Student: The target is a protein from Pentapetalae plants, annotated as a putative nuclear transport protein.

Target sequence: MEEQAEMVGRAFVDHYYHLFDTERASLSSLYQPTSMLSFEGQKIFGVDDITSKLNQLPFDQCKHLISTIDSQPSSPTGGIVVFVSGSLQLPGEEHHLRFSQMFHLIPTPQGSFFLQNDIFRLNYG

Starting nanobody, numbered sequentially along its chain: QVQLVESGGGLAQAGGSLRLSCAASGRTSSISMMAWFRQPPGKEREFVAAGNWYVGSIYYADSVKGRFTISRDNAKNTVYLQMNSLKPEDTAVYYCAALELTIRRGIVVAIYWGQGTQVTVSS

Modelled complex:
Amino acid sequence: MEEQAEMVGRAFVDHYYHLFDTERASLSSLYQPTSMLSFEGQKIFGVDDITSKLNQLPFDQCKHLISTIDSQPSSPTGGIVVFVSGSLQLPGEEHHLRFSQMFHLIPTPQGSFFLQNDIFRLNYG
Amino acid sequence: QVQLVESGGGLAQAGGSLRLSCAASGRTSSISMMAWFRQPPGKEREFVAAGNWYVGSIYYADSVKGRFTISRDNAKNTVYLQMNSLKPEDTAVYYCAALELTIRRGIVVAIYWGQGTQVTVSS
């Protein structure tokens, strides 16, 4: 349980930010109609609205630099909570922005996972 | 399916070195991450090191940073754990693990484990 959460969490984070930084439109396959994103306190629901928000962000050609990853099983039934801290590098910016992000992966009946909850915060200070 | 076989364990003196190998066979093209875990006597299995070879990320437990190095030989589908400056506390059964992760209509995951190799470090 804990070992699975650790491995899955690390692999998911690597894959997620790779897609975000290189192929952001592909992230839509991670969400479902019940999913919620909180982005700097703005709550956004469902696949279409979440995807629209992510694609409108001024993070073109950004690079996420991961500092820490913490993963926990959220229940005996297989959910995984992942907490990330790191920095975000934008083109032309000399200073990186610090960020934190939480993901809650929930199993599907088909044996995969989807993102039920996604919370993103820039850390100003 | 993926099969993992560890090798390179054995007896070492404190301050010495060992190199563990983990050979992967079967359908290995989908493996995105390989990791080492260890189980000390009477304790729970704990994380040691991991490498994501697709994106290049490498992770270490704090207790082994600077002493252990994870690496890969792509031609042989083999991952290594170079263990330097060994301590008696490093005594454990070391397990290799491999993870497949695919994003296709969700996040599809499979995890495979080896049978383990014993490492014993005497004072």
């Amino acid at each position: 349980m804990e070992e699975q959460a650790e491995m899955v969490g690390r692999a998911f984070v690597d894959h997620y930010y790779h897609l975000f930084d290189t192929e952001r439109a592909s992230l839509s396959s991670l969400y479902q109609p019940t999913s919620m994103l909180s982005f700097e306190g703005q709550k956004i629901f469902g696949v279409d609205d979440i995807t629209s928000k992510l694609n409108q962000l001024p993070f073109d050609q950004c690079k996420h630099l991961i500092s820490t990853i913490d993963s926990q099983p959220s229940s005996p039934t297989g959910g995984i909570v992942v907490f990330v801290s790191g920095s975000l590098q934008l083109p032309g910016e000399e200073h990186h922005l610090r960020f934190s992000q939480m993901f809650h992966l929930i199993p599907t009946p088909q044996g995969s996972f989807f993102l039920q909850n996604d919370i993103f915060r820039l850390n100003y200070g | 399916q993926v099969q993992l076989v560890e090798s390179g364990g054995g007896l070492a003196q404190a301050g010495g070195s060992l190199r563990l190998s983990c050979a992967a066979s079967g359908r290995t093209s989908s493996i995105s991450m390989m990791a080492w875990f260890r189980q000390p006597p009477g304790k729970e299995r704990e994380f040691v090191a991991a490498g994501n070879w697709y994106v290049g990320s490498i992770y270490y437990a704090d207790s082994v940073k600077g002493r252990f190095t994870i690496s890969r030989d792509n031609a042989k589908n083999t991952v290594y754990l170079q263990m330097n400056s060994l301590k008696p506390e490093d005594t454990a059964v070391y397990y290799c693990a491999a993870l497949e992760l695919t994003i296709r209509r969700g996040i599809v995951v499979a995890i495979y484990w080896g049978q383990g190799t014993q490492v014993t470090v005497s004072s």

All structures and binding effects here are computed predictions, not measurements.

The first candidate combines Asn52Tyr in the binder's CDR2 with Leu99Phe in CDR3. Asn52 hydrogen-bonds to the target's Asp14, and Leu99 rests on its Met7, Val8 and Ala11. Would these mutations tighten or loosen the grip?

Tutor: Loosen it greatly, the predictions say. No reliable complex emerges, so the starting sequence remains the working design. Aromatic rings may be too bulky against this target helix, though either mutation could be responsible.

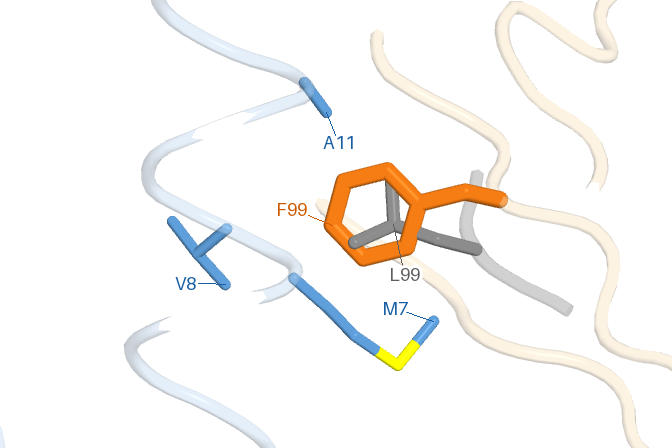
Leu99Phe beside target Met7, Val8 and Ala11, with the old side chain gray, the new one orange and target residues blue. Throughout, dashed lines are the polar contacts of just the one model drawn; a bond that most other predictions lack is treated as absent in the text.

Student: Tyr54 lies against the target's His18, and Val109 against its Val8 and Phe113. Does Tyr54Trp with Val109Ile strengthen the hold?

Tutor: No, predicted binding gets much weaker. Trp54 meets the target's His15 instead of His18, while Ile109 keeps valine's partners. Both side chains grow and may fit less comfortably, but the contacts don't explain so large a drop.

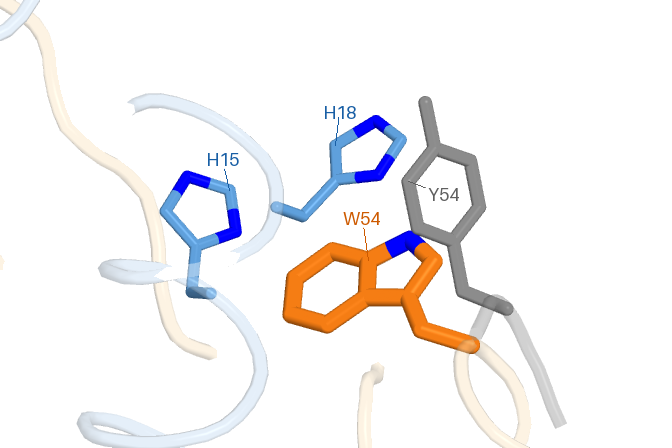
Tyr54Trp with target His15 and His18.

Student: Met33, in CDR1, sits against the target's Arg10 and Ala11. How does Met33Arg rate for affinity: positive, negative or null?

Tutor: Strongly negative, most likely. The binder's placement becomes uncertain. Arginine would bring a positive charge close to the target's Arg10, in a spot that seems to suit methionine's flexible, nonpolar chain.

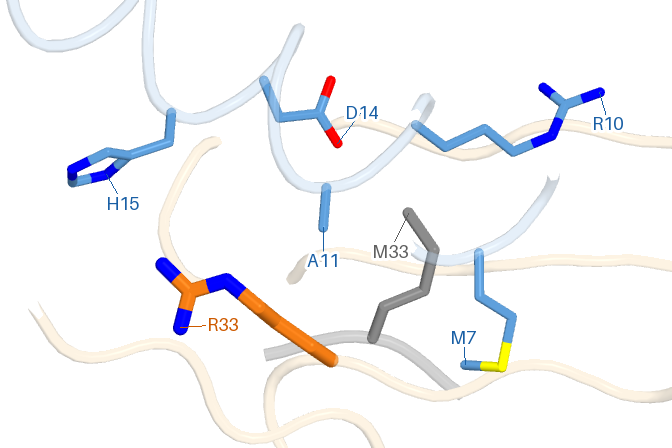
Met33Arg among target Met7, Arg10, Ala11, Asp14 and His15.

Student: Would Asn52Leu, replacing a hydrogen-bond partner of the target's Asp14, tighten or loosen the grip?

Tutor: Neither, likely, so the working design stands. Leu52 still touches Asp14 but cannot hydrogen-bond through its side chain, and the binder's Tyr59 also loses its bond and contact there. Those bonds appear dispensable when a residue of similar size fills position 52.

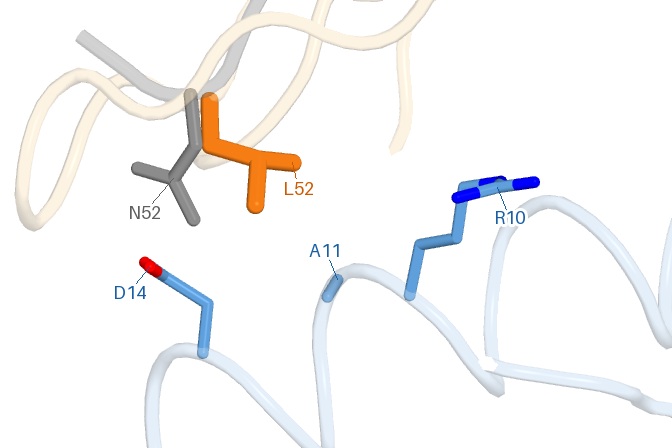
Asn52Leu near target Arg10, Ala11 and Asp14.

Student: Val109 nestles against the target's Val8 and Phe113. Does Val109Leu alone strengthen the hold?

Tutor: No, binding is expected to weaken sharply, and no dependable arrangement is found. Leucine is nonpolar too, but reaches farther. Together with the isoleucine candidate, this suggests that space here is limited.

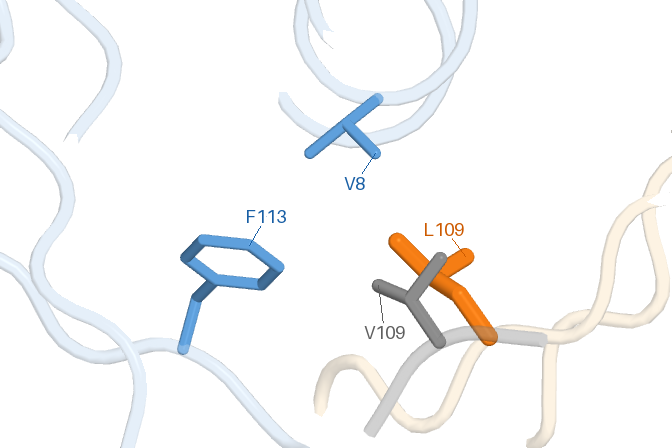
Val109Leu beside target Val8 and Phe113.

Student: Take Tyr54His, Ser57Leu and Ile107Val together. Tyr54 touches the target's His18, and Ser57 hydrogen-bonds to its Asp14. Ile107, in CDR3, contacts target Phe12, Leu30, Leu105 and Phe113, and bonds backbone to backbone with Phe113. How would you rate them?

Tutor: Very negative, by prediction, with no trustworthy binding geometry. Valine may underfill the hydrophobic patch, and leucine gives up serine's hydroxyl, but the three effects can't be separated.

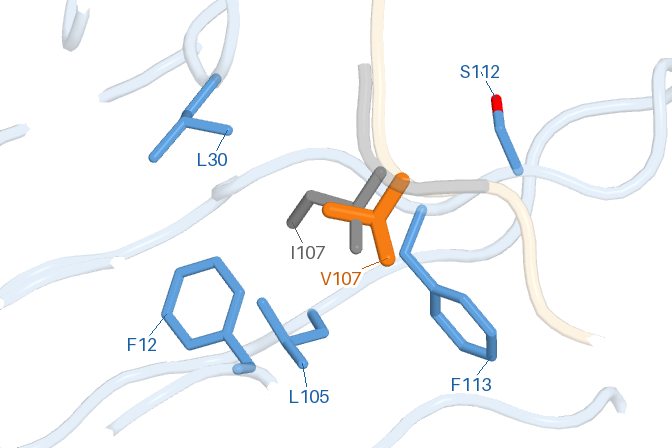
Ile107Val amid target Phe12, Leu30, Leu105, Ser112 and Phe113.

Student: In CDR3, Ile103 touches the target's His15, Leu19 and Leu30, and Val109 its Val8 and Phe113. Would Ile103Met with Val109Pro tighten or loosen the grip?

Tutor: Tighten it, in the model, and this becomes the working design. Met103 keeps those partners and adds target Phe12 and Tyr16, while Pro109 keeps both of valine's. The binder's Ile107 trades target Leu30 for Phe114 and Leu115, and its Leu101 leaves Phe12. Flexible methionine may reach farther into the nonpolar patch while compact proline steadies the loop, though neither is tested alone.

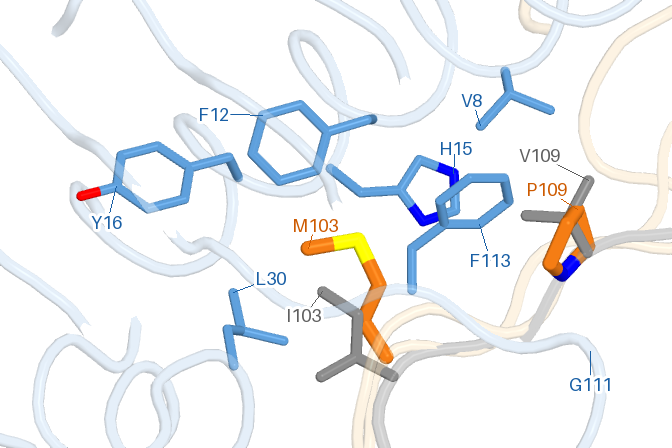
Ile103Met and Val109Pro with target Val8, Phe12, His15, Tyr16, Leu30 and Phe113.

Student: Met33 still rests on the target's Arg10 and Ala11. Does Met33Phe strengthen the hold?

Tutor: No, computed binding falls steeply. Phe33 adds target Met7 to those contacts, but the binder's Met103 loses target Phe12, Tyr16 and Leu30. The rigid ring may shift the binder enough to unseat CDR3, so a local gain costs more elsewhere.

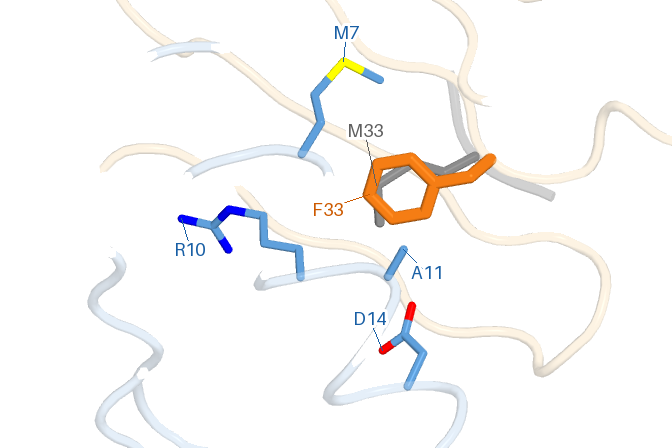
Met33Phe beside target Met7, Arg10, Ala11 and Asp14.

Student: The binder's Arg105 only grazes the target's Ser29. Is Arg105Ser positive, negative or null?

Tutor: Heavily negative, most likely. Ser105 makes no lasting contact, the binder's Leu101 loses target Ala11 and His15, and Met103 loses target Tyr16. Losing so light a touch hardly explains that, so the loop may settle differently in this sequence.

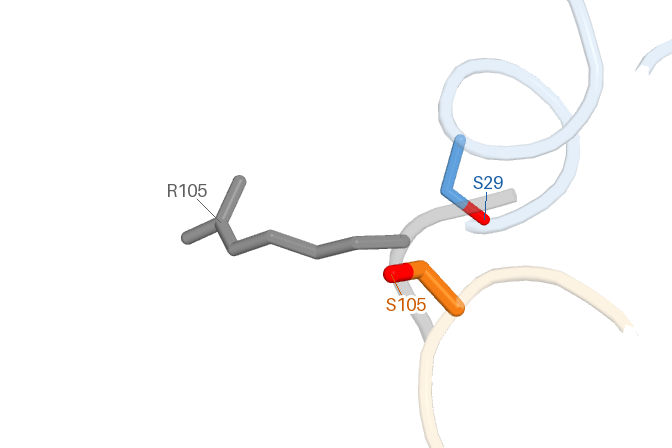
Arg105Ser near target Ser29.

Student: Next door, Arg104 hydrogen-bonds to the target's Ser29 through a backbone atom. Would Arg104Asn tighten or loosen the grip?

Tutor: The prediction is a looser grip. Asn104 has no stable partner, and the binder's Ile107 slips off the target's Leu105 and Leu115. Again the effect seems to travel along the loop to its hydrophobic contacts.

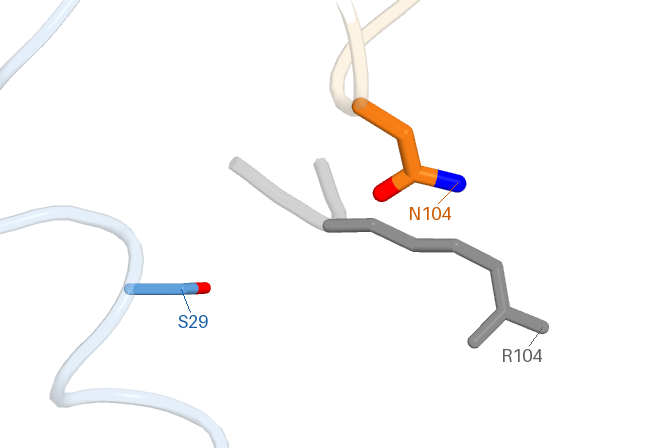
Arg104Asn near target Ser29.

Student: Ser32, in CDR1, just brushes the target's His15. Does Ser32Asn strengthen the hold?

Tutor: No, modelled binding gets weaker. Asn32 finds no steady partner, the binder's Leu101 loses His15, and Ile107 loses target Leu105 and Leu115. The larger side chain may nudge CDR3, though the contacts don't show how.

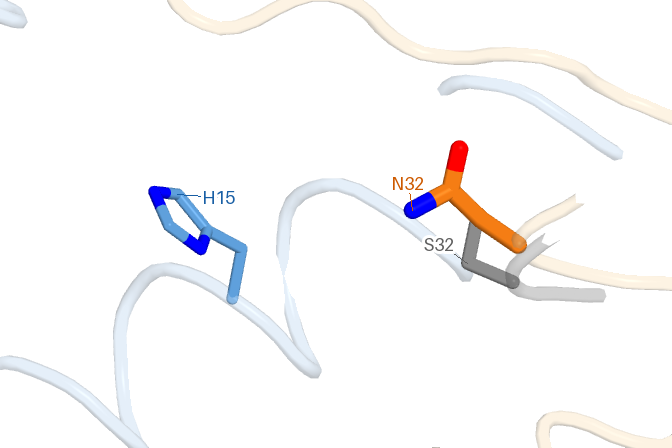
Ser32Asn near target His15.

Student: Tyr59, in CDR2, lies against the target's Arg10, Asp14 and Ile69 and hydrogen-bonds to Asp14. Leu99 now touches target Met7 and Val8. How do Tyr59Lys and Leu99Val rate together?

Tutor: Severely negative for expected affinity. Lys59 keeps only Arg10, putting two positive charges close together, and Val99 swaps Val8 for Ala11. The binder's Ser57 gains a bond to Arg10, but its Ala35, Phe37 and Phe47 each lose a contact with that helix. Repulsion is a plausible cause, although the shorter valine may contribute.

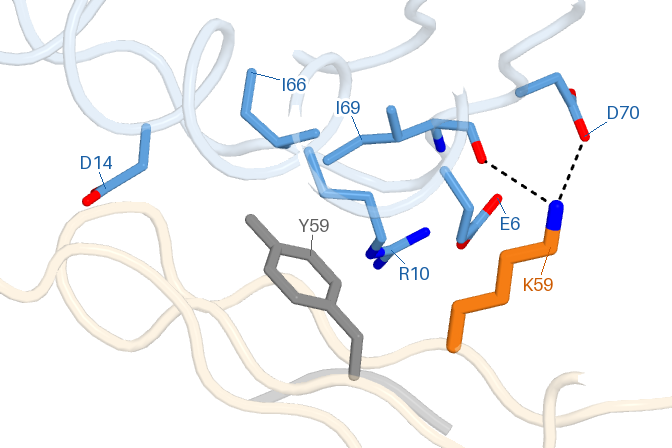
Tyr59Lys with target Glu6, Arg10, Asp14 and Ile69.

Student: Consider Arg104Asp, Arg105Ser and Val108Thr. Arg104 has its backbone bond with the target's Ser29, Arg105 skims that serine, and Val108 leans on target Ser112. Would they tighten or loosen the grip?

Tutor: They are predicted to tighten it, and all three enter the working design. Thr108 hydrogen-bonds to Ser112, and Met103 gains a backbone bond with Ser29. Asp104 and Ser105 touch the target only lightly, and Ile107 loses target Phe114. Threonine keeps valine's shape while offering serine a polar partner, which may help, but it is never tested alone. Arg105Ser fares badly by itself, so its effect evidently depends on its neighbors.

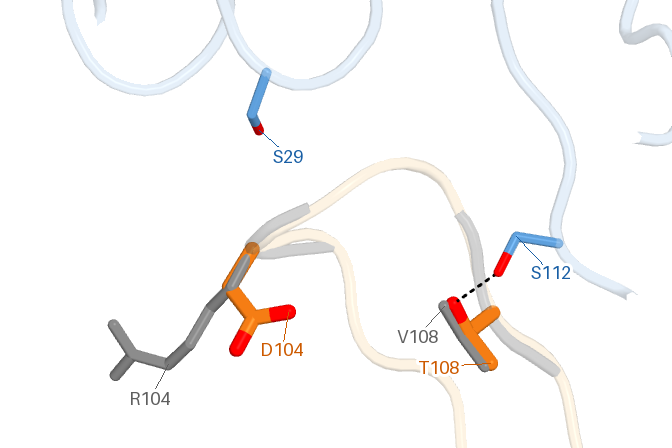
Val108Thr and Arg104Asp with target Ser29 and Ser112.

Student: Ser32 grazes the target's His15, and Tyr54 now meets its His15 and His18. Ile107 contacts target Phe12, Leu105, Phe113 and Leu115, with its backbone bond to Phe113. Do Ser32Thr, Tyr54Leu and Ile107Lys strengthen the hold?

Tutor: No, predicted binding weakens. Thr32 skims target Ala11, and Leu54 has no regular partner. Lys107 loses the patch and the backbone bond, merely brushing target Gln110, Gly111 and Ser112. The binder's Leu101 and Met103 lose contacts too. A charge is probably unwelcome in that oily patch, though the other mutations may share the blame.

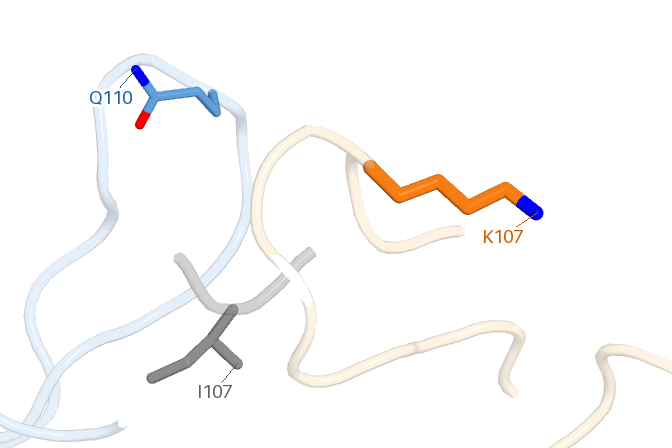
Ile107Lys near target Gln110, with the old binder laid onto the new pose.

Student: Glu100, in CDR3, has no consistent contact with the target. Is Glu100Ile positive, negative or null?

Tutor: Positive, most likely, and it joins the working design. Ile100 makes no steady contact either, so the interface doesn't explain the gain. A branched, uncharged residue might favor the loop's bound shape, but that is conjecture.

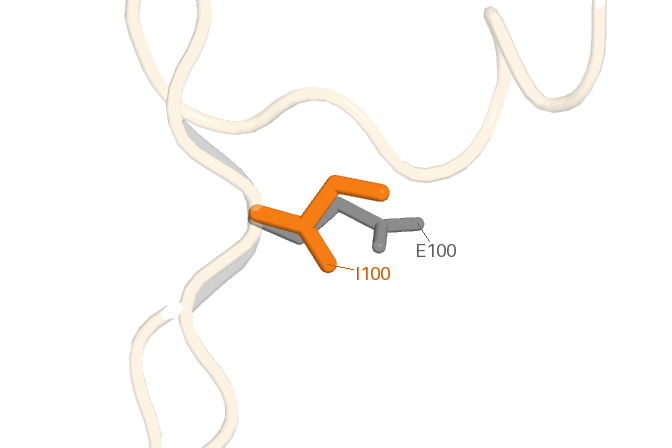
Glu100Ile, with no target residue close enough to draw.

Student: Met33 touches the target's Arg10 and Ala11, Tyr54 now lacks a steady partner, and Ser105 brushes target Ser29 and Ser112. Would Met33Leu, Tyr54Arg and Ser105Asp tighten or loosen the grip?

Tutor: Loosen it, by the computation. Leu33 exchanges both partners for target Met7, which the binder's Ala35 loses, while Leu101 regains target Phe12. Arg54 and Asp105 only skim target His15 and Ser29, respectively. Leucine may fit the helix less well than methionine, but this candidate doesn't isolate it.

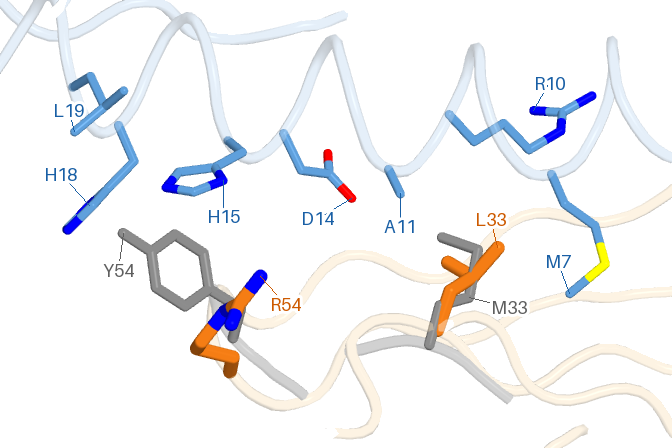
Met33Leu and Tyr54Arg with target Met7, Arg10, Ala11, His15 and His18.

Student: Val55 rests on the target's Asp14 and His18, Ile107 holds the patch around its Phe12 and Phe113, and Thr108 bonds to its Ser112. Do Val55Arg, Ile107Arg and Thr108Asn strengthen the hold?

Tutor: No, expected binding is far weaker, with no credible complex, so the working design is unchanged. As with lysine, a charge at 107 probably suits the patch poorly, though the other two mutations may also matter.

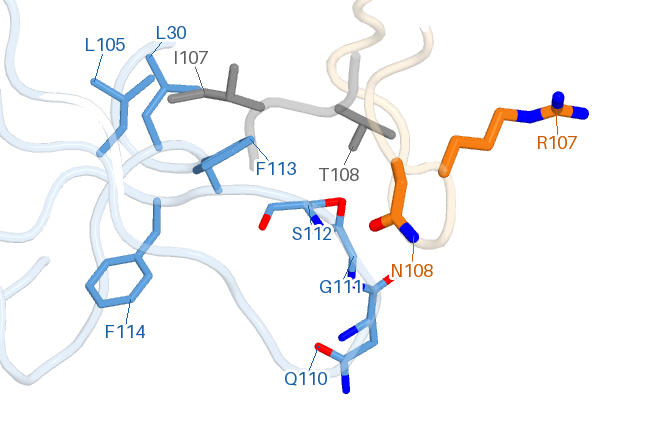
Ile107Arg and Thr108Asn near target Leu30, Leu105, Ser112 and Phe113, with the variant laid onto the earlier design's pose.

Student: Which design comes out best, and what does this target want?

Tutor: The best carries Glu100Ile, Ile103Met, Arg104Asp, Arg105Ser, Val108Thr and Val109Pro, all in CDR3. Its interface is confidently modelled, and it is predicted to bind far better than the start.

Final sequence: QVQLVESGGGLAQAGGSLRLSCAASGRTSSISMMAWFRQPPGKEREFVAAGNWYVGSIYYADSVKGRFTISRDNAKNTVYLQMNSLKPEDTAVYYCAALILTMDSGITPAIYWGQGTQVTVSS

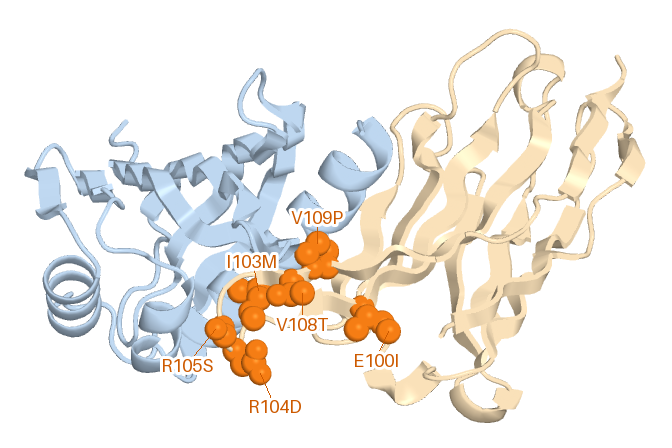
The final complex, with the target pale blue, the binder pale orange and side chains that differ from the start as orange spheres.

Tutor: The predictions favor nonpolar Met103 and Ile107 on the target's hydrophobic patch around Phe12, compact Pro109 against its Val8 and Phe113, and Thr108's hydroxyl toward its Ser112. Backbone bonds to target Ser29 and Phe113 anchor this loop.

Along the target's first helix, they favor flexible Met33 beside Arg10 and Ala11, Leu99 against Met7 and Val8, and aromatic Tyr59 across Arg10 and Asp14. Binder Asn52 and Ser57 also bond to Asp14, though position 52 tolerates leucine. The framework's Phe37, Phe47 and Trp113 cover the start of the helix, and its Arg45 forms a salt bridge with target Glu3.

They disfavor extra bulk at binder positions 32, 33 and 109, positive charge near the target's Arg10 and, on evidence from combined mutations, positive charge at binder position 107. Positions 100, 104 and 105 matter despite little direct contact, so mutations there are best judged with the rest of the loop.